# Nanobody recognition of a YgiT-type zinc finger protein

The target was a bacterial YgiT-type zinc finger domain-containing protein.

Target sequence: MLCDICGSEGVKVRQITRTYGKGKDLLVIENIPVITCTHCGESYLTAETLHRIQQIKTNRKNLAVERPVEVASFGS

Starting nanobody, numbered sequentially along the chain: QLQLVESGGGLVQAGGSMRLSCAASGTTSLYSAGWHRQAPGKQRELVAKIENGLIGYDDSVKGRFTISRDNTKNTVYLQMNSLKVEDTAVYYCAAEDDDDEFRYYWGQGTQVTVSS

This is the structural model for those sequences.
């Protein structure tokens, strides 16, 4: 697999969790694949991953499940 | 409100280069910024995006286009090299504010025309 940034062989895939929005609008997307090049060190998202993130954000009613989460405020 | 103003479009010969700029105002912090394009009769498609520090390119432009961001000017750039007639489209800047990552803001668009 070639790096999208530098064209060298050798990438690693790791998964991250991201949050979108705040409060009652909070959306959590888990298991987002991030590509890291072993040559140039850049981390990036594939076009497929970007499209999937947007799809989830625009259709969260069908693609996300509700579950309770604990929320703590740093300053209180 | 977040406002986006594109500049830099125009006419260029195939094989040439062009740089687009997108100035953002109305916020000090963007969650994401990127470029989409729409050719006549086609759907608007993603070209390149910086999403919370991670870059992604459409397969049709990787290796030829470079997205970058100057946070001190709150400006996003698209450097387009090795242009092809197929790159002809209206190019739109798009961004998400850090305070509302579900609302996408769009610029007015700038025409890029690549002649053979």
């Amino acid at each position: 697999m070639l790096c999208d940034i530098c064209g060298s062989e050798g990438v690693k895939v790791r998964q991250i969790t991201r949050t979108y929005g705040k409060g009652k609008d909070l959306l959590v997307i888990e298991n987002i694949p991030v590509i890291t090049c072993t040559h140039c060190g850049e981390s990036y998202l594939t076009a497929e991953t970007l499209h999937r993130i947007q799809q989830i954000k625009t259709n969260r009613k069908n693609l996300a499940v509700e579950r309770p989460v604990e929320v703590a405020s740093f300053g209180s | 409100q977040l406002q986006l103003v594109e500049s830099g479009g125009g006419l260029v010969q195939a094989g040439g280069s062009m740089r687009l700029s997108c100035a953002a105002s109305g916020t000090t912090s963007l969650y994401s910024a990127g470029w989409h394009r729409q050719a006549p009769g086609k759907q608007r498609e993603l070209v390149a995006k910086i999403e919370n520090g991670l870059i992604g390119y459409d397969d049709s432009v990787k290796g030829r286009f470079t997205i970058s961001r100057d946070n001190t000017k709150n400006t996003v750039y698209l450097q387009m090299n090795s242009l092809k007639v197929e790159d002809t489209a209206v190019y739109y800047c798009a961004a998400e504010d850090d305070d509302d990552e579900f609302r996408y803001y769009w610029g007015q668009g700038t025409q890029v025309t690549v002649s053979s």

All structures and binding effects described here were predicted by computation, and none was measured.

## CDR1 and CDR2 against the target's strands and helix

Round 1 made the edit Tyr31Gln in CDR1, and the upshot was that predicted binding improved. The tyrosine had rested against target Tyr20, whereas the glutamine kept no steady contact, and binder Glu51 gained packing against target Leu45. Removing the bulky ring may have let the neighboring CDR2 settle more closely. This variant became the parent, the design on which further edits were made.

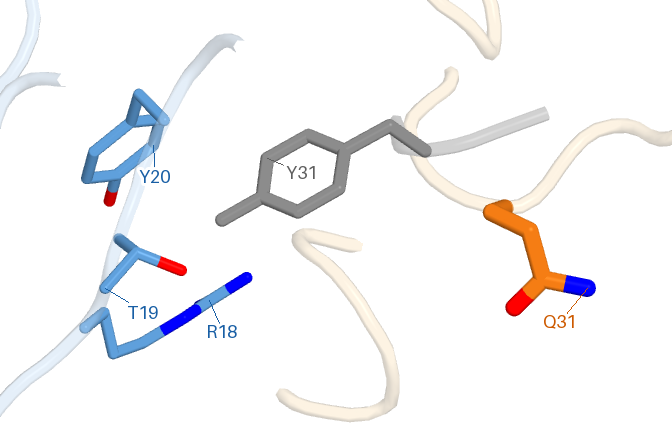
Tyr31Gln beside target Arg18, Thr19 and Tyr20, with the old side chain in gray, the new one in orange and target residues in blue. Only one of the repeated predictions is pictured each time, with dashes for its possible hydrogen bonds; the text follows the consensus of the predictions, so the two can differ.

In round 2, the predicted affinity conferred by Glu51Ser trailed far behind that of the parent. This CDR2 glutamate had formed a hydrogen bond with target Tyr20 while lying against target Leu45 and Leu50. With serine, the nanobody could not be placed reliably on the target. Serine was probably too short to reach the same partners, and the edit was dropped.

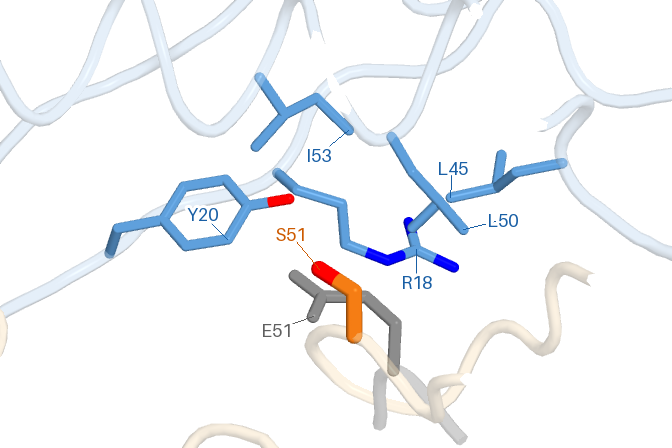
Glu51Ser with target Arg18, Tyr20, Leu45, Leu50 and Ile53.

Round 3 introduced Asp58Val in CDR2, and modelled binding moved neither clearly up nor down. The aspartate had only grazed Ala47 and His51 of the target helix, while the valine sat against Ala47. Elsewhere, binder Gln31 met target Tyr20, binder Lys49 hydrogen-bonded to target Gln54, and binder Glu51 formed a salt bridge with target Lys57. However, binder Glu101 lost its backbone hydrogen bond to that lysine. The rearrangement brought no net advantage, so Asp58 stayed.

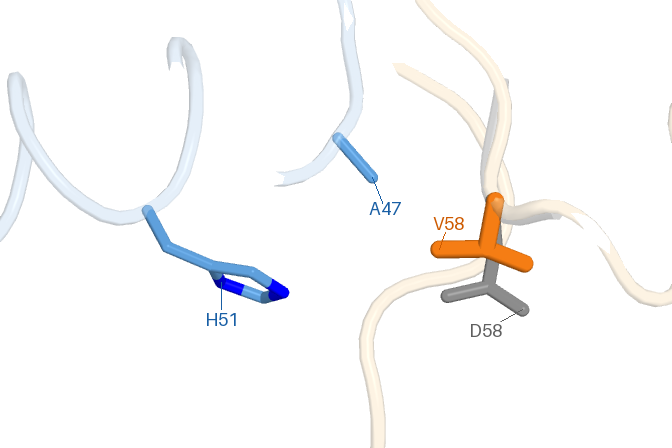
Asp58Val beside target Ala47 and His51.

Round 4 placed Glu51Ala in the parent, where it appeared highly unfavorable to predicted binding. No dependable arrangement of the complex emerged. A methyl group cannot hydrogen-bond to target Tyr20 and offers little surface to target Leu45 and Leu50. Taken with the serine result, this suggested that the site needed glutamate's reach, its carboxylate or both. Glu51 was retained.

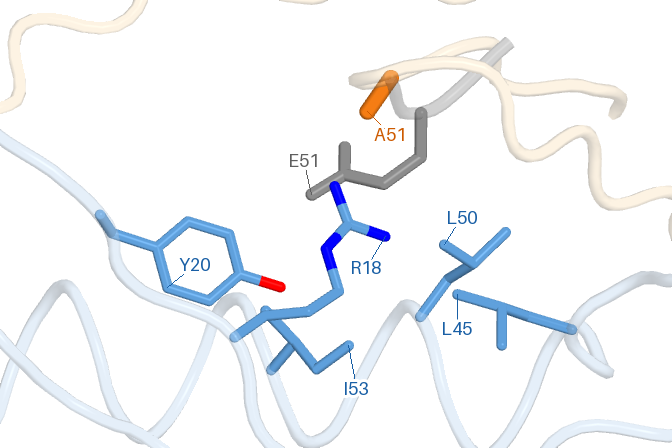
Glu51Ala with target Arg18, Tyr20, Leu45, Leu50 and Ile53.

## The CDR loops and the surface around target Tyr20 and Lys57

The round 5 variant, Lys49Phe+Phe102Lys, was expected to bind far less strongly than the parent. Lys49 in CDR2 had lain against target Leu50, close to the like charge of target Lys57, and Phe102 in CDR3 had nestled among target Tyr20, Leu27 and Lys57. The variant had no convincing bound structure and was set aside. Exchanging a well-packed ring for a positive charge beside a target lysine was a plausible cause, although neither edit was tested alone.

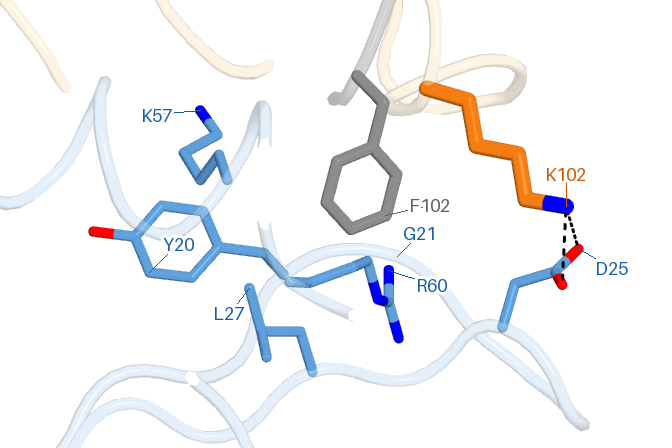
Phe102Lys with target Tyr20, Gly21, Asp25, Leu27, Lys57 and Arg60.

With Asn52Gly+Glu101Pro in round 6, the computed interaction was reinforced. In CDR2, Asn52 had leaned on target Arg18, which the glycine hardly reached. In CDR3, Glu101 had contacted target Tyr20 and hydrogen-bonded to the backbone of target Gly21, and the proline instead packed against both. Binder Gln31 gained contact with target Tyr20, binder Lys49 replaced binder Tyr104 as a hydrogen-bond partner of target Gln54, and binder Asp59 approached the like charge of target Asp4.

Glycine may have eased a turn, or proline may have stiffened CDR3, but their contributions could not be separated. Both were carried forward in the new parent.

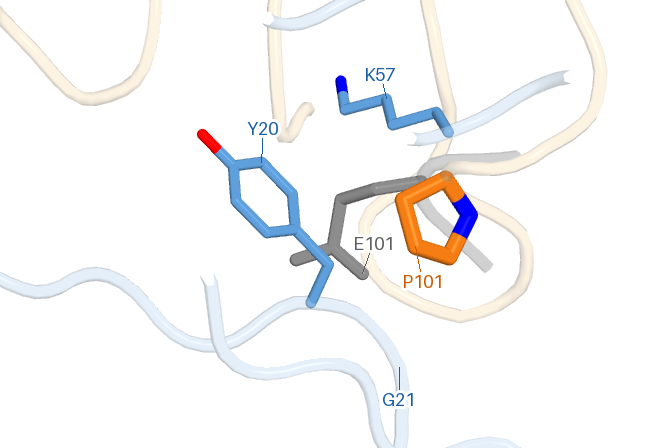
Glu101Pro beside target Tyr20, Gly21 and Lys57.

For Ala33Thr in round 7, the finding was that predicted binding held steady. Neither residue at this CDR1 position made lasting contact with the target, so the added hydroxyl and methyl groups apparently had nothing to engage. The parent kept its alanine.

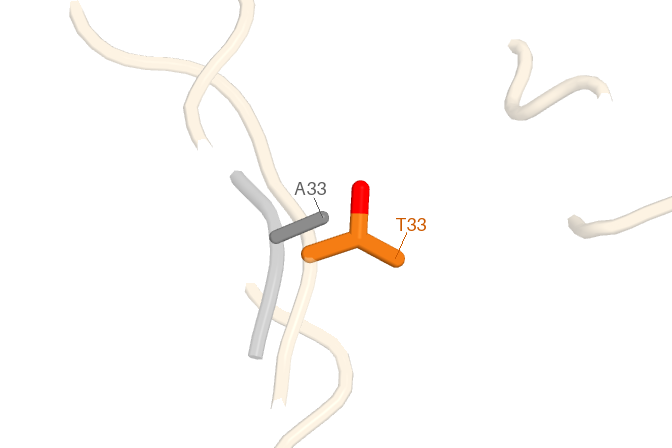
Ala33Thr, with no target residue near enough to be drawn.

## CDR2 along target Arg18 and Leu45

Round 8 tested Gly56Met in CDR2, and the predicted affinity fell far short of the parent's. The glycine had just brushed target Leu45 and Leu50, whereas methionine pressed against both, as well as target Thr46 and Ala47. Meanwhile, binder Lys49 lost its hydrogen bond to target Gln54, binder Phe102 lost contact with target Gly21, and binder Asp59 drew away from target Asp4. The larger side chain seemed to act as a wedge, adding local contacts at the expense of the wider fit. It was not kept.

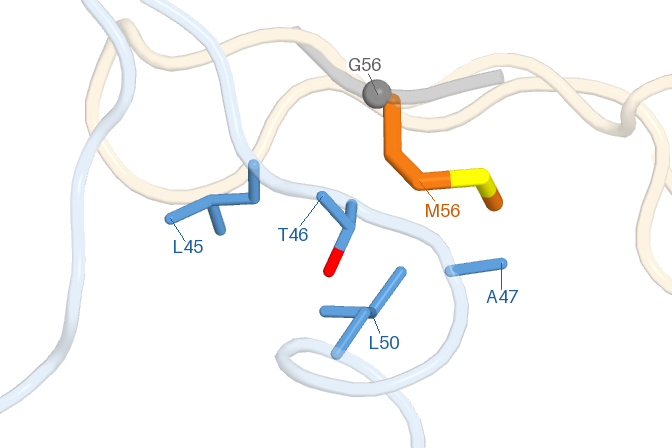
Gly56Met with target Leu45, Thr46, Ala47 and Leu50.

After Gly52Val+Tyr104Leu in round 9, modelled binding moved downward relative to the parent. Valine lay against target Arg18 and Tyr20, more contact than glycine had made, while leucine in CDR3 gave up the tyrosine's faint contact with target Gln54. A branched residue may have strained CDR2, or leucine may have been poorly suited to a polar neighbor. The paired edit left both explanations open, and the parent stood.

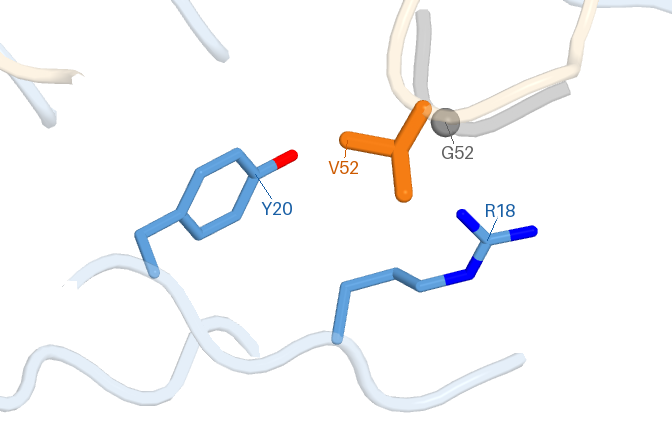
Gly52Val beside target Arg18 and Tyr20.

In round 10, Leu54Pro seemed strongly unfavorable to computed binding. This CDR2 leucine had covered target Val34, Ser43 and Leu45, and without it the binding geometry was uncertain. Proline would remove much of that nonpolar cover. It might also distort the main chain next to binder Ile55, which formed a backbone-to-backbone hydrogen bond with target Leu45. Leu54 remained.

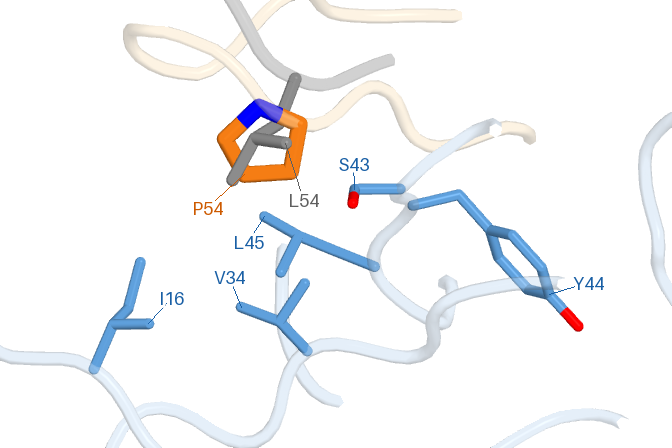
Leu54Pro with target Ile16, Val34, Ser43, Tyr44 and Leu45.

The Gly52Trp+Gly56Pro variant of round 11 was predicted to bind much less strongly. Binder Gly52 had made only glancing contact with target Arg18, as had binder Gly56 with target Leu45 and Leu50, yet replacing both left no trustworthy model of the complex. These glycines may have mattered for the space and backbone freedom they allowed. That reading agreed with Gly56Met, though the loss here could not be assigned to either edit. Neither was adopted.

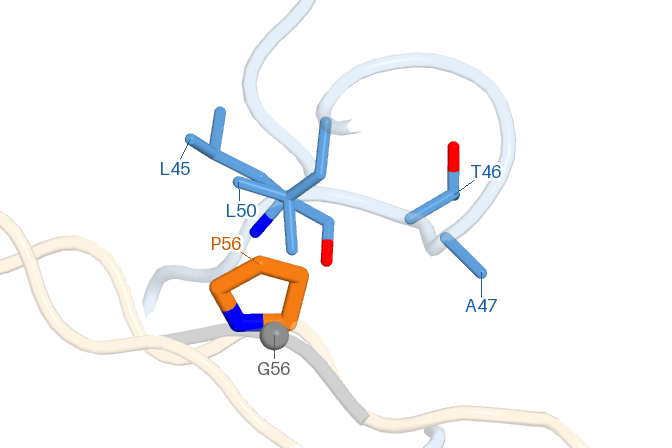
Gly56Pro, with the variant laid onto the parent's pose, beside target Leu45, Thr46, Ala47 and Leu50.

## CDR3 between the target's helix and loop

With Tyr104His in round 12, the predicted interaction was essentially undisturbed. Histidine formed a hydrogen bond to target Gln54, which the tyrosine had scarcely touched. A new bond between polar groups often does little more than replace their bonds to water, and that may have happened here. The parent was unchanged.

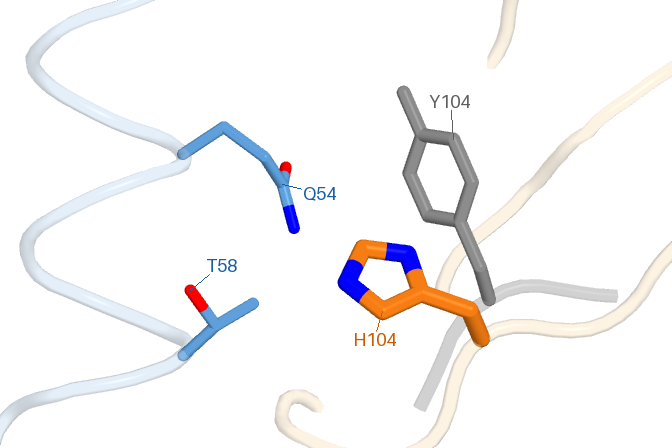
Tyr104His beside target Gln54 and Thr58.

Round 13 tried Tyr104Thr, and the result was that predicted binding improved. Like tyrosine, threonine only skimmed target Gln54, so its own contacts did not explain the gain. The differences lay elsewhere: binder Glu96 gained a hydrogen bond to target Gln54, and the backbone of binder Gly52 gained one to target Arg18. A small polar residue may have allowed an adjustment that the rings of tyrosine and histidine did not. This variant became the parent.

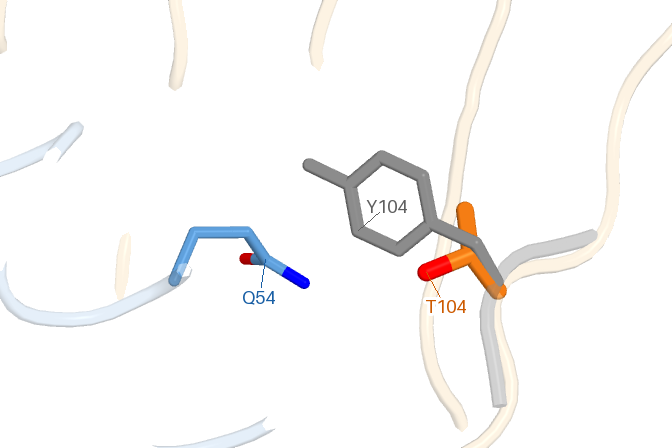
Tyr104Thr beside target Gln54.

In round 14, the computed affinity conferred by Phe102Tyr trailed that of the parent. Phenylalanine had fitted against target Tyr20, Leu27 and Lys57. Tyrosine contacted target Tyr20, Asp25 and Leu27 and hydrogen-bonded to their backbones and to target Arg60, but it no longer rested on target Lys57. The cost of stripping water from the hydroxyl, or of shifting the ring to accommodate it, may have outweighed the new bonds. Phe102 was kept.

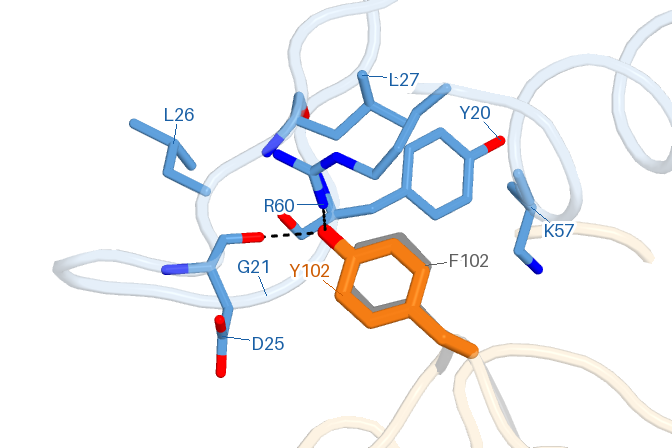
Phe102Tyr with target Tyr20, Gly21, Asp25, Leu26, Leu27, Lys57 and Arg60.

## CDR2 near the target's amino terminus, and CDR1

Round 15 combined Leu54Asn+Tyr57Trp, and modelled binding shifted downward. At binder position 54, asparagine kept contact with target Leu45 but lost target Val34 and Ser43. At position 57, where tyrosine had met target Ile5, tryptophan also reached target Asp4 and Tyr44. Loss of the leucine's nonpolar packing was a likely cause, consistent with Leu54Pro, but the effect of tryptophan alone remained unknown. The pair was discarded.

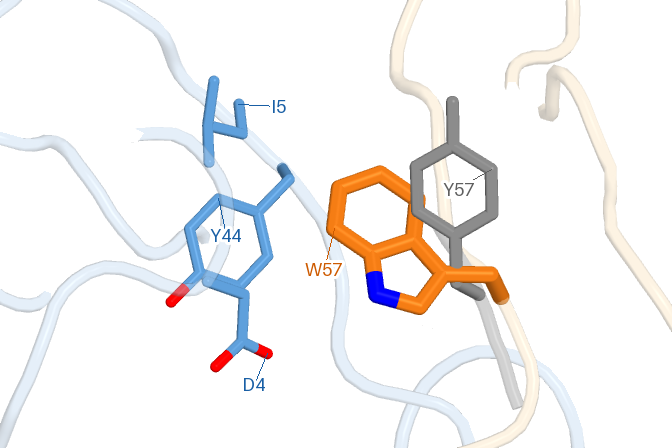
Tyr57Trp with target Asp4, Ile5 and Tyr44.

Round 16 placed Ala33Thr in the parent that now carried Thr104, and it again appeared inconsequential for predicted binding. As before, neither alanine nor threonine engaged the target consistently, and the edit was not taken up.

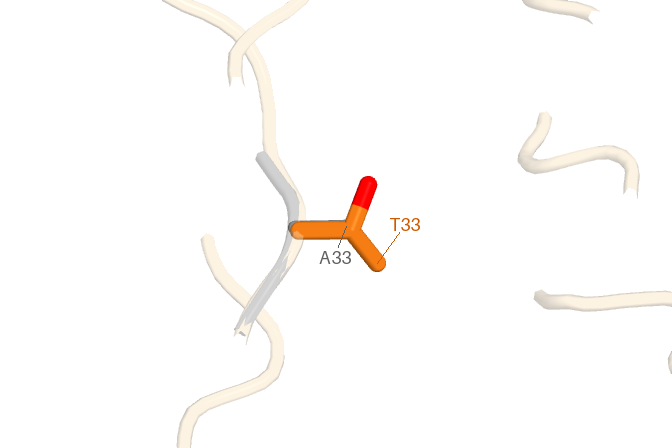
Ala33Thr in the Thr104 parent, with no target residue close enough to be shown.

## The whole interface

The best design was the round 13 variant, Tyr31Gln+Asn52Gly+Glu101Pro+Tyr104Thr, which ranked far above the starting nanobody in predicted binding and had a confidently modelled interface.

Final sequence: QLQLVESGGGLVQAGGSMRLSCAASGTTSLQSAGWHRQAPGKQRELVAKIEGGLIGYDDSVKGRFTISRDNTKNTVYLQMNSLKVEDTAVYYCAAEDDDDPFRTYWGQGTQVTVSS

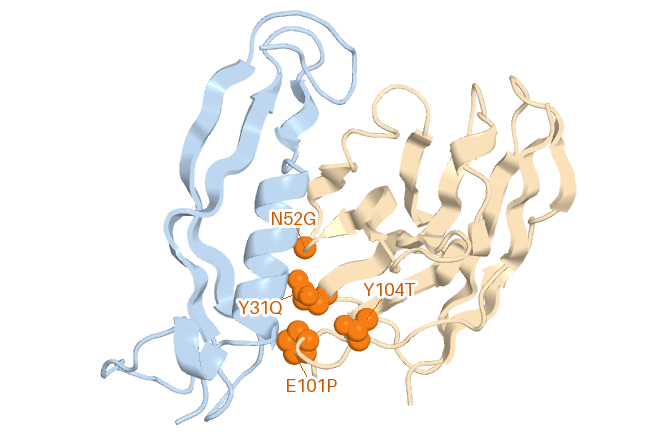
The final complex, with the target in pale blue, the binder in pale orange and the side chains that differ from the start as orange spheres.

The predictions favored a binder anchored by CDR2 and CDR3. In CDR2, they called for glutamate at position 51, which in the final complex hydrogen-bonded to target Tyr20, lay along target Leu45, Leu50 and Ile53, and paired with target Lys57. They also favored a nonpolar leucine at 54, beside the backbone bond from binder Ile55, and glycine at 56. In CDR3, phenylalanine was preferred at 102, against target Tyr20, Leu27 and Lys57.

Around this core, the favored binder residues were glutamine at 31 and threonine at 104, each smaller than the tyrosine it replaced, along with Gly52 and Pro101 as a pair. Binder Lys62, Glu96 and Asp99 formed salt bridges with target Asp4, Lys57 and Lys22, respectively, and binder Leu46 rested on the target helix, although these positions were never varied.

The predictions argued against shortening binder Glu51, filling the space at Gly56, putting proline at 54 or adding a hydroxyl to Phe102. Extra contacts at an edited residue were a poor guide on their own, and the favored designs left the core intact while adjusting the residues around it.